# Side-chain substitutions in a minibinder against a YaeQ family protein

The starting design is a 63-residue minibinder whose two helices lie against a site formed mainly by strands of a YaeQ family protein from Neiella.

Target sequence: MALKATILKANLSIADMDRHHYQDYQLTIAQHPSETDRRVMLRLLAFAVLADDNLQFCKGLSTDDEPDLWQLHDNGTIEQWVELGTPDPKRLKKACHKAQQVHLFCYGDNAVTVWYSQHQQAVESLKNLTILQIHDDELDALTQLVKRSMNLSLTQQEGQWMITDQESTTTVELLVRQHSH

Starting binder sequence: MSIMKILERALKGVAELLKEVAEAEEEGDEEEAEEIMKQLQFLMRMLVRMAIRENRRQKRRRQ

The two are predicted to dock like this:
């Protein structure tokens, strides 16, 4: 018997001034019962950071064969592979062999510190891996925006995101822990 | 974050796009200039909607 996901709707108006991406998106996101509101809202932010017509949400909990989001080329290659959290480095290594670019969005300030100290050498060897961190205070503020139906305006300039709904505005500045090389 | 800070950041984005339009026009690249103008129009419409919504929020909170 399969558990049923909660369906979230998100209308995003994105103005990313550094990469010159100005586009509306109407998204449907399946949130598995075991996926927290923090994780699903980070998935939504990751979509905005990497936004492209070909970027897709996957099932919401990474499986062996699927990331949290990916961007597929028409020829079957994986252009972008997006992971969240603090995964086993073996998983990241496999993703880096499968996809042209891998992006990890990590969260949990203490967990990230421990994870990175344990795995720094392994992840630094992965040339096509970018690691971005959202700090707990900013993720908590972002999570306050979660609803079944969301209408968000997102702007980005000089590394800072502003996310606005009908009631509030919050900011996120992602920390770059590792650049792809 | 106040609406004045939102507008200040947005005006920097508008200024950058206007500069890029002028550069594309000077180089004779009409396709690039048209694309940048579409981006500018999107940004301006988005910012106006954000400002109107924020003004309505402030009026409701004062009542």
């Amino acid at each position: 018997m399969a558990l049923k996901a909660t369906i979230l709707k998100a209308n995003l108006s994105i103005a990313d001034m550094d990469r010159h991406h100005y586009q509306d998106y109407q998204l449907t996101i399946a949130q598995h019962p075991s996926e927290t509101d923090r994780r699903v809202m980070l998935r939504l932010l990751a979509f905005a950071v990497l936004a492209d017509d070909n970027l897709q949400f996957c099932k919401g909990l990474s499986t062996d064969d699927e990331p949290d989001l990916w961007q597929l080329h028409d020829n079957g290659t994986i252009e972008q592979w997006v992971e969240l959290g603090t995964p086993d480095p073996k998983r990241l290594k496999k993703a880096c062999h499968k996809a042209q670019q891998v992006h990890l969005f990590c969260y949990g300030d203490n967990a990230v510190t421990v994870w990175y100290s344990q795995h720094q050498q392994a992840v630094e060897s992965l040339k096509n891996l970018t690691i971005l961190q959202i700090h707990d205070d900013e993720l908590d503020a972002l999570t306050q925006l979660v609803k079944r139906s969301m209408n968000l305006s997102l702007t980005q300039q000089e590394g800072q995101w502003m996310i606005t709904d009908q009631e509030s505005t919050t900011t996120v500045e992602l920390l770059v822990r590792q650049h792809s090389h | 974050m106040s609406i004045m800070k939102i507008l200040e950041r947005a005006l920097k984005g508008v200024a950058e796009l206007l500069k890029e339009v002028a550069e594309a026009e000077e180089e004779g690249d009409e396709e690039e200039a048209e694309e940048i103008m579409k981006q500018l129009q999107f940004l301006m419409r988005m910012l106006v909607r954000m400002a109107i919504r924020e003004n309505r929020r402030q009026k409701r909170r004062r009542q």

Helix 2 sets Gln39, Phe42 and Leu43 against the target's Tyr22, and Met46 and Met50 against its Thr155. From helix 1, Ile6 touches target Met162, while Arg9 and Glu20 hydrogen-bond to target Gln160 and His20, respectively. All structures and outcomes described here are computed, not measured. Each mutant is built on the best design so far, called the current lead.

## 1. M46L

Binder Met46, in helix 2, rests on the target's Ser13, Ala15, Ser153, Leu154 and Thr155. The mutant carrying M46L is predicted to match the current lead in binding the target. Leucine keeps these contacts except Leu154, suggesting that either hydrophobic side chain can cover the patch. The substitution is not retained.

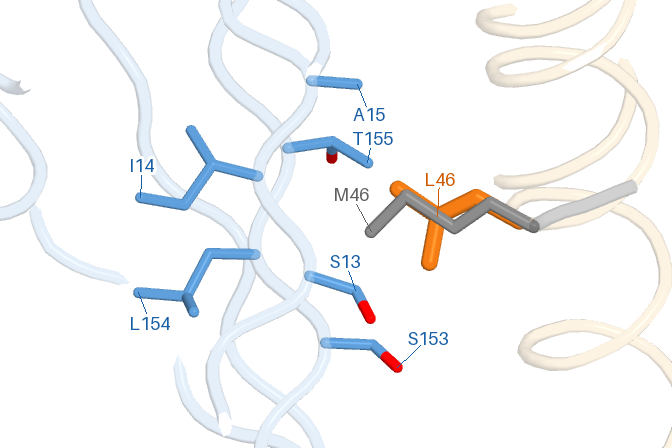
M46L near target Ser13, Ala15 and Thr155, with the old side chain gray, the new one orange and target residues blue. Here and below, any dashes link polar atoms that lie close in one sampled model; the discussion ignores those that don't recur across predictions.

## 2. E20I

Binder Glu20, in helix 1, hydrogen-bonds to target His20. Under E20I, the predicted affinity moves upward, and this mutant becomes the current lead. Isoleucine lies against the histidine, while binder Leu43 reaches target Met17 and the backbone of binder Ala10 bonds to target Gln157. Nonpolar contact may be worth more here than a hydrogen bond that competes with water.

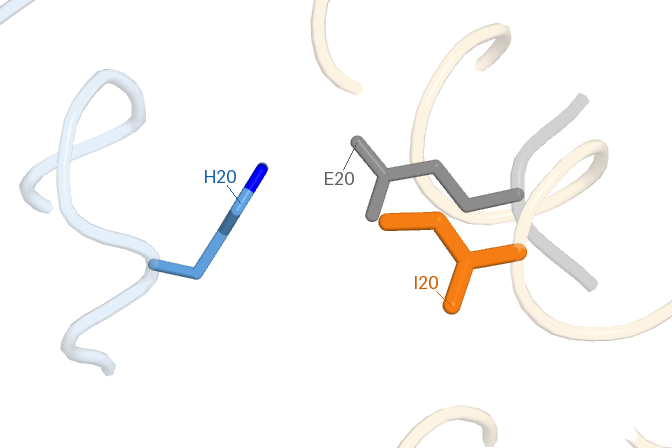
E20I beside target His20.

## 3. L43E

Binder Leu43, in helix 2, sits against target Met17 and Tyr22. With L43E installed, the design is expected to prove a far inferior binder and is discarded. The mutant cannot be placed reliably on the target. Burying a carboxylate against methionine and an aromatic ring probably costs hydration with little in return.

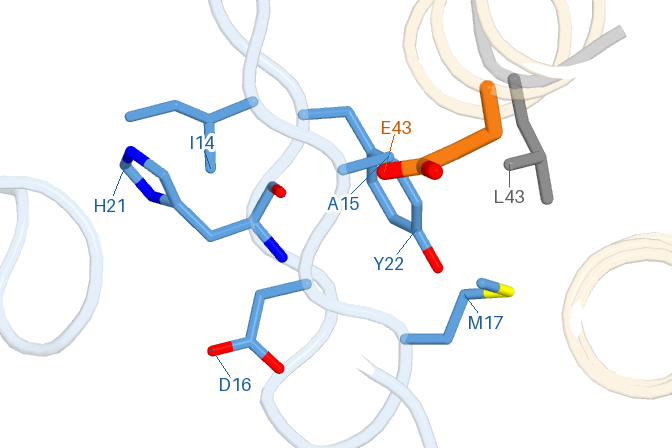
L43E, laid onto the earlier design's pose, near target Met17 and Tyr22.

## 4. A10G and R53I

Binder Ala10 touches target Met17 and bonds through its backbone to Gln157; binder Arg53, in helix 2, only grazes target Ser153, Thr164, Asp165 and Gln166. Against the current lead, the A10G/R53I mutant ties on predicted affinity, and neither substitution is kept. Glycine makes no lasting contact, whereas isoleucine settles on target Thr164 and Gln166. A loss and a gain may cancel, or both may be minor.

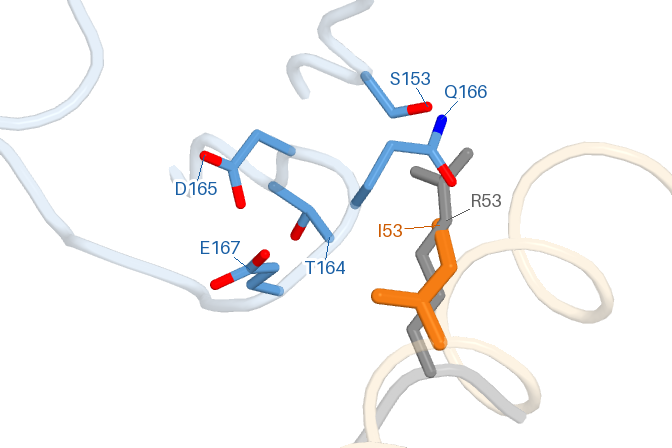
R53I near target Thr164, Asp165 and Gln166.

## 5. I3F and M50F

Binder Ile3 and Met50, on different helices, both touch target Met162, and Met50 also meets Thr155. The mutant carrying I3F and M50F is predicted to underperform the current lead by a wide margin and is dropped. No dependable bound arrangement emerges. Rigid rings converging on the same methionine may overcrowd the interface, although either substitution alone could be responsible.

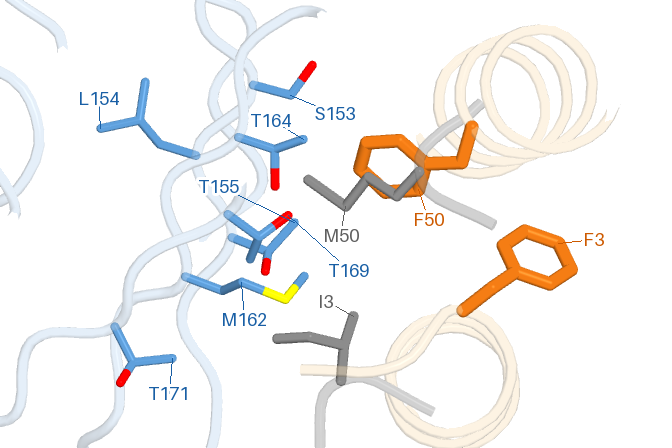
I3F and M50F near target Thr155 and Met162.

## 6. F42Y and L43M

Binder Phe42 spans target Ser13, Ile14, Tyr22, Gln23 and Asp24, and the adjacent Leu43 touches target Met17 and Tyr22. Under F42Y and L43M, the predicted affinity falls steeply, so the lead stands. The binder's position becomes uncertain. The added hydroxyl may lack room, or flexible methionine may fit less well than leucine; the pair does not distinguish these explanations.

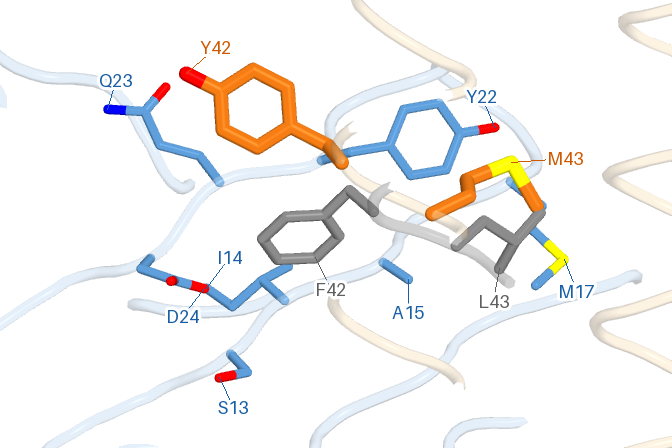
F42Y and L43M near target Ile14, Met17 and Tyr22.

## 7. R49Q

Binder Arg49, in helix 2, has no persistent contact with the target. With R49Q installed, the design is expected to be an equivalent binder, and arginine stays. Glutamine is equally unengaged, which probably explains why removing the charge matters little in this pose.

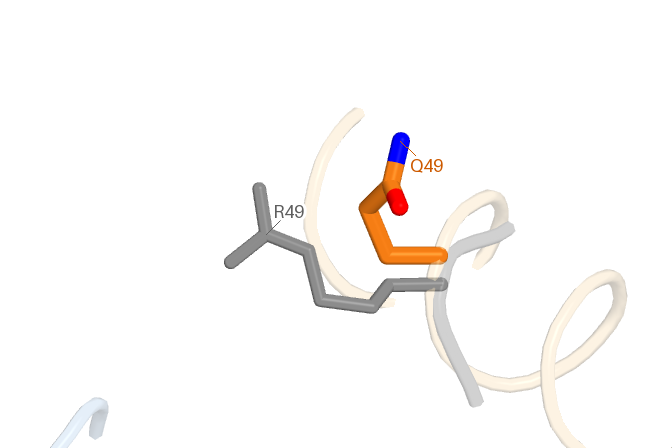
R49Q, with no target residue close enough to be drawn.

## 8. M46L

M46L is now tested alongside Ile20, in a lead where binder Met46 touches target Ser13, Ile14, Ala15, Ser153, Leu154 and Thr155. The mutant wins on predicted affinity and becomes the current lead. Leucine keeps Ser13, Ala15, Ser153 and Thr155, just as in mutant 1. The contacts do not explain why it tied there, so any advantage seems to depend on context.

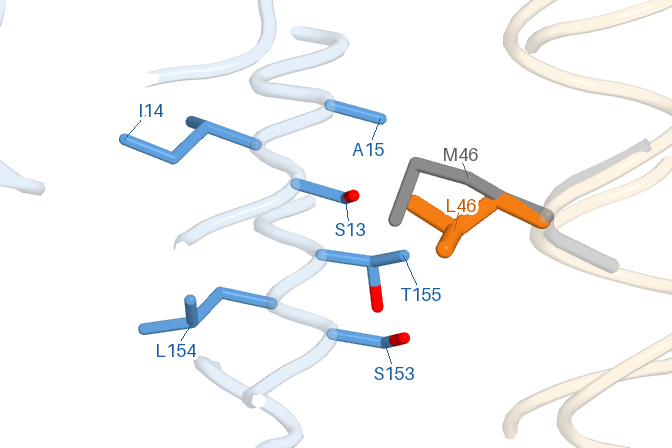
M46L near target Ser13, Ala15, Ser153 and Thr155.

## 9. I6F

Binder Ile6, in helix 1, leans on target Gln160 and Met162. The mutant carrying I6F is predicted to underperform the current lead and is set aside. The ring adds target Thr155 and Gln157, with a backbone hydrogen bond to the latter, but binder Leu7, Leu46 and Met50 lose touch with target Met162, Thr155 and Ser153, respectively. In this setting, the larger side chain seems to gain contact at its neighbors' expense.

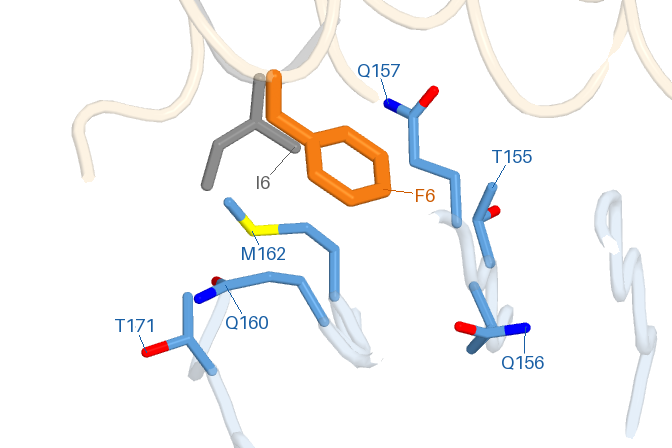
I6F near target Thr155, Gln157, Gln160 and Met162.

## 10. I6F, R49Q and M50L

Binder Ile6 touches target Gln160 and Met162, Arg49 brushes target Ser153, and Met50 covers target Ser153, Leu154, Thr155 and Met162. Under I6F, R49Q and M50L, the predicted affinity moves downward, and none is adopted. Phe6 lies much as in mutant 9, Gln49 remains marginal, and Leu50 touches only target Met162 and Thr169. Binder Leu17 also leaves target Tyr22. I6F could account for the decline, and its companions evidently fail to offset it.

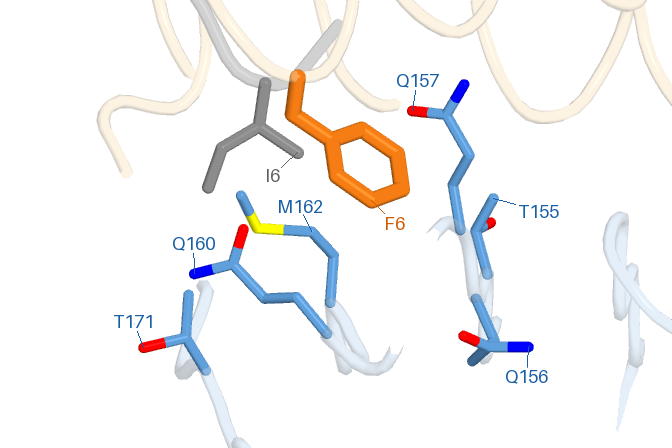
I6F near target Thr155, Gln157, Gln160 and Met162.

## 11. I6F, F42V and R53L

Binder Ile6 again starts on target Gln160 and Met162, and Phe42 on target Ser13, Ile14 and Tyr22 through Asp24. Binder Arg53 touches target Thr164 and bonds to the backbone of Asp165. With I6F, F42V and R53L installed, the design is expected to prove a superior binder, and all are carried forward.

The pose shifts, placing Phe6 on target Ala15, Met17 and Thr155. Val42 keeps only Tyr22 and Gln23, while Leu53 skims Met162, Thr164 and Thr169. A smaller residue at position 42 may let the helices resettle so that Phe6 finds a more hydrophobic seat, but the result belongs to the combination.

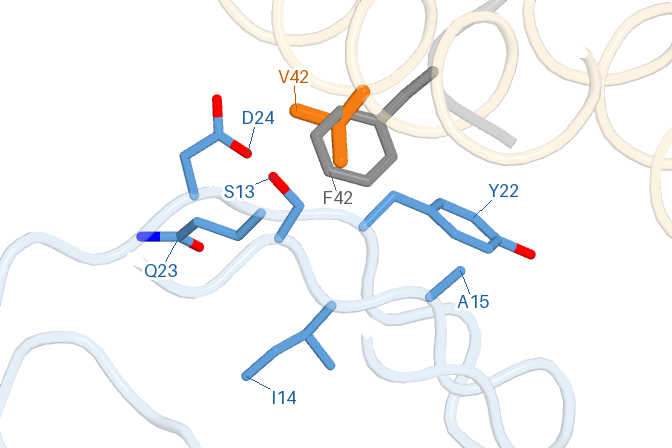
F42V near target Tyr22, Gln23 and Asp24.

## 12. K5R

Binder Lys5, in helix 1, touches target Gln157 and forms a salt bridge with Glu158. Against the current lead, the K5R mutant ties on predicted affinity and is not kept. Arginine preserves the salt bridge but leaves Gln157, suggesting that either cation serves at this loop.

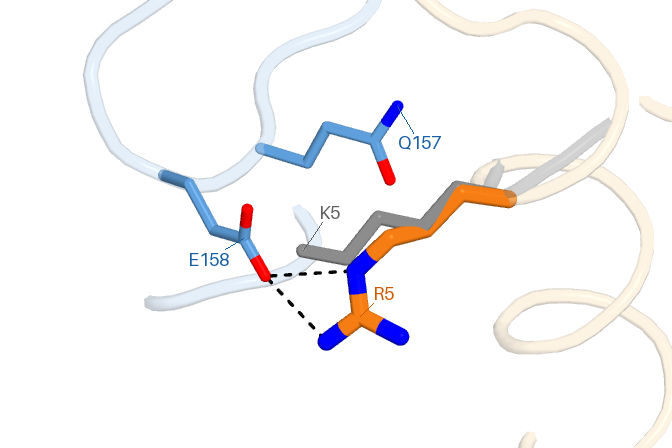
K5R beside target Gln157 and Glu158.

## 13. R45E

Binder Arg45, in helix 2, hydrogen-bonds to target Ser13 and pairs with the charge of Asp24. The mutant carrying R45E is predicted to underperform the current lead, so arginine remains. Glutamate puts a negative charge beside that aspartate. Binder Arg49 takes over the bond to Ser13, but this apparently cannot compensate for turning attraction into repulsion.

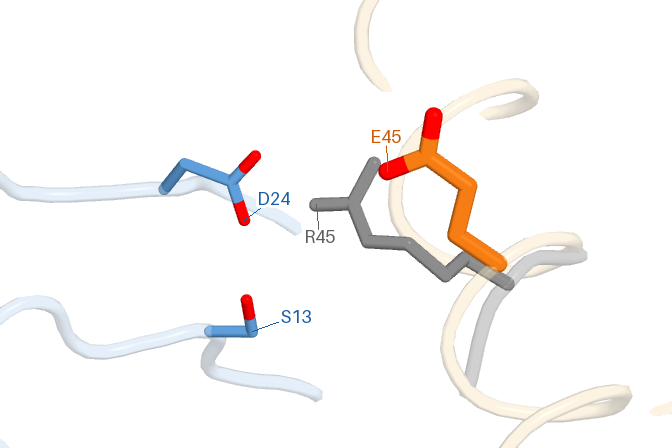
R45E beside target Ser13 and Asp24.

## 14. M1S and R49Q

The binder's N-terminal Met1 lies across target Thr155, Gln157, Gln160 and Met162, and its Arg49 now hydrogen-bonds to target Ser153. Under M1S and R49Q, the predicted affinity moves upward, giving a new lead.

Ser1 has no stable partner, and Gln49 keeps the bond to Ser153. Binder Ser2 bonds to target Gln160, Phe6 gains Met162 and Leu53 settles on Thr164, although Lys5 loses its salt bridge. Removing methionine may free room for helix 1. R49Q was neutral alone, but in an earlier pose, so its share is unresolved.

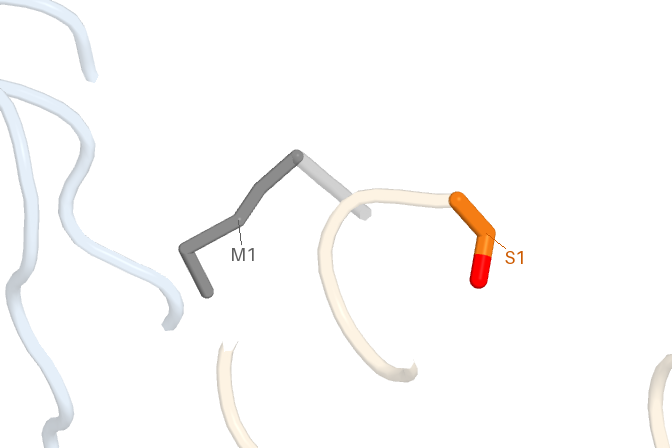
M1S, with the old binder laid onto the new pose and no target residue close enough to be drawn.

## 15. I3M and Q39E

Binder Ile3 rests on target Met162, and binder Gln39, in helix 2, on target Tyr22. With I3M and Q39E installed, the design is expected to be an inferior binder and is not pursued. Both new residues keep those partners, but binder Phe6 moves from target Ala15 and Met17 toward Gln156 and Gln157, and Ser2 loses its hydrogen bond. Displacing the ring, or placing a charge against tyrosine, could explain the loss.

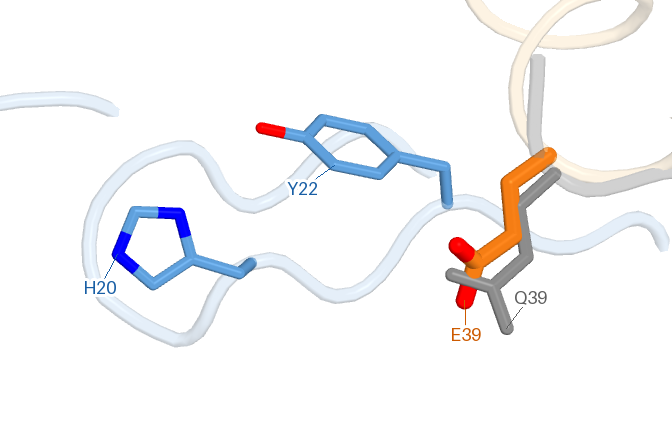
Q39E near target His20 and Tyr22.

## 16. L46M

Binder Leu46 covers target Ser13, Ile14, Ala15 and Ser153. Against the current lead, the L46M reversion ties on predicted affinity, and leucine stays. Methionine covers the same residues. As in mutant 1, the patch appears to accept either hydrophobic side chain.

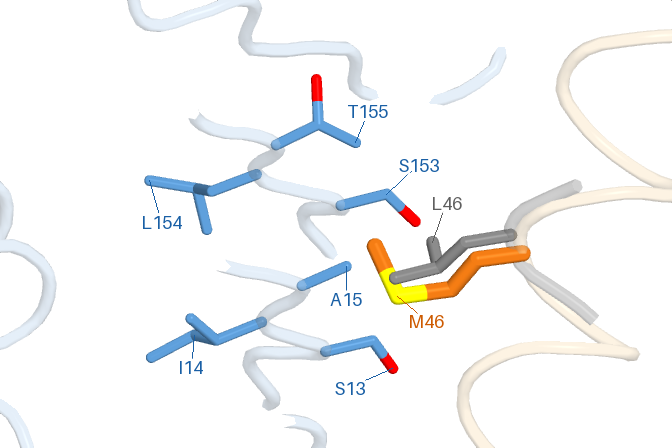
L46M near target Ser13, Ile14, Ala15 and Ser153.

## 17. I3M

I3M alone replaces the binder isoleucine that touches target Met162. This mutant is predicted to match the current lead and is not adopted. Met3 keeps the contact, while binder Met50 gains target Thr164 and Phe6 loses Ala15. The tie points to Q39E, alone or in concert with I3M, as the source of the decline in mutant 15.

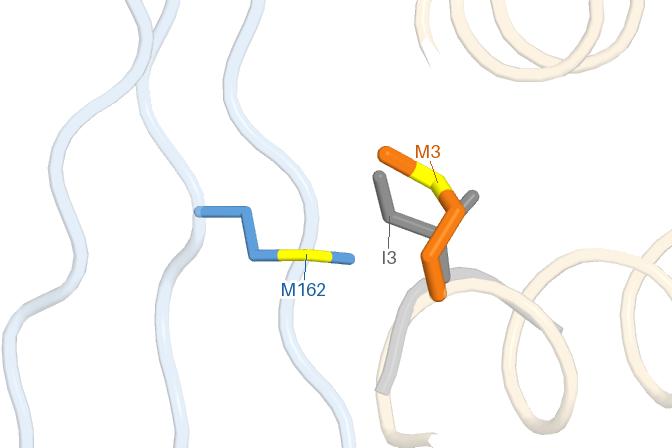
I3M beside target Met162.

## The best design and what the target favors

The best design is mutant 14, which carries M1S, I6F, E20I, F42V, M46L, R49Q and R53L. It is predicted to bind far better than the starting design, with a confidently modelled interface.

Final binder sequence: SSIMKFLERALKGVAELLKIVAEAEEEGDEEEAEEIMKQLQVLMRLLVQMAILENRRQKRRRQ

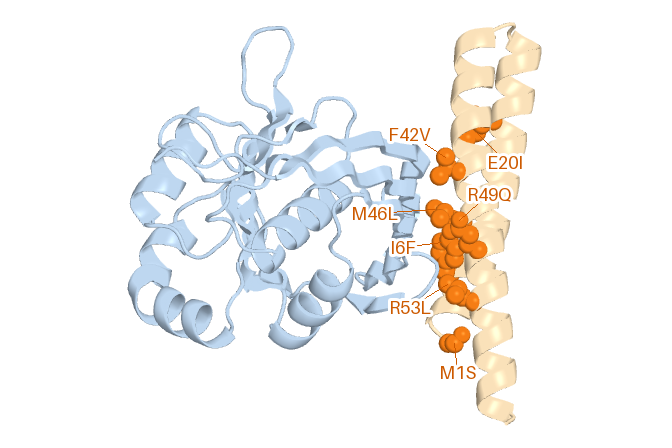
The final complex, with the target pale blue, the binder pale orange and side chains that differ from the start as orange spheres.

The predictions favor hydrophobic cover across the target's strands. Binder Leu43 lies on target Met17 and Tyr22, with Leu17, Val42 and a neutral Gln39 also meeting the tyrosine. Binder position 46 takes leucine or methionine over target Ser13, Ile14 and Ala15, and position 3 takes isoleucine or methionine against target Met162. Binder Phe6 covers target Ala15, Met17, Thr155 and Met162, but is favored only in company with Val42 and Leu53. Isoleucine is preferred to glutamate at binder position 20, although it has no steady contact in the final model.

Polar partners complete the interface. Binder Arg45 and Arg9 form salt bridges with target Asp24 and Asp18, while binder Ser2 and Gln49 hydrogen-bond to target Gln160 and Ser153. The predictions argue against glutamate at binder positions 43 and 45, and probably 39, and against the pairs I3F/M50F and F42Y/L43M. Overall, they favor nonpolar side chains sized to fit together, with positive charge facing the target's aspartates.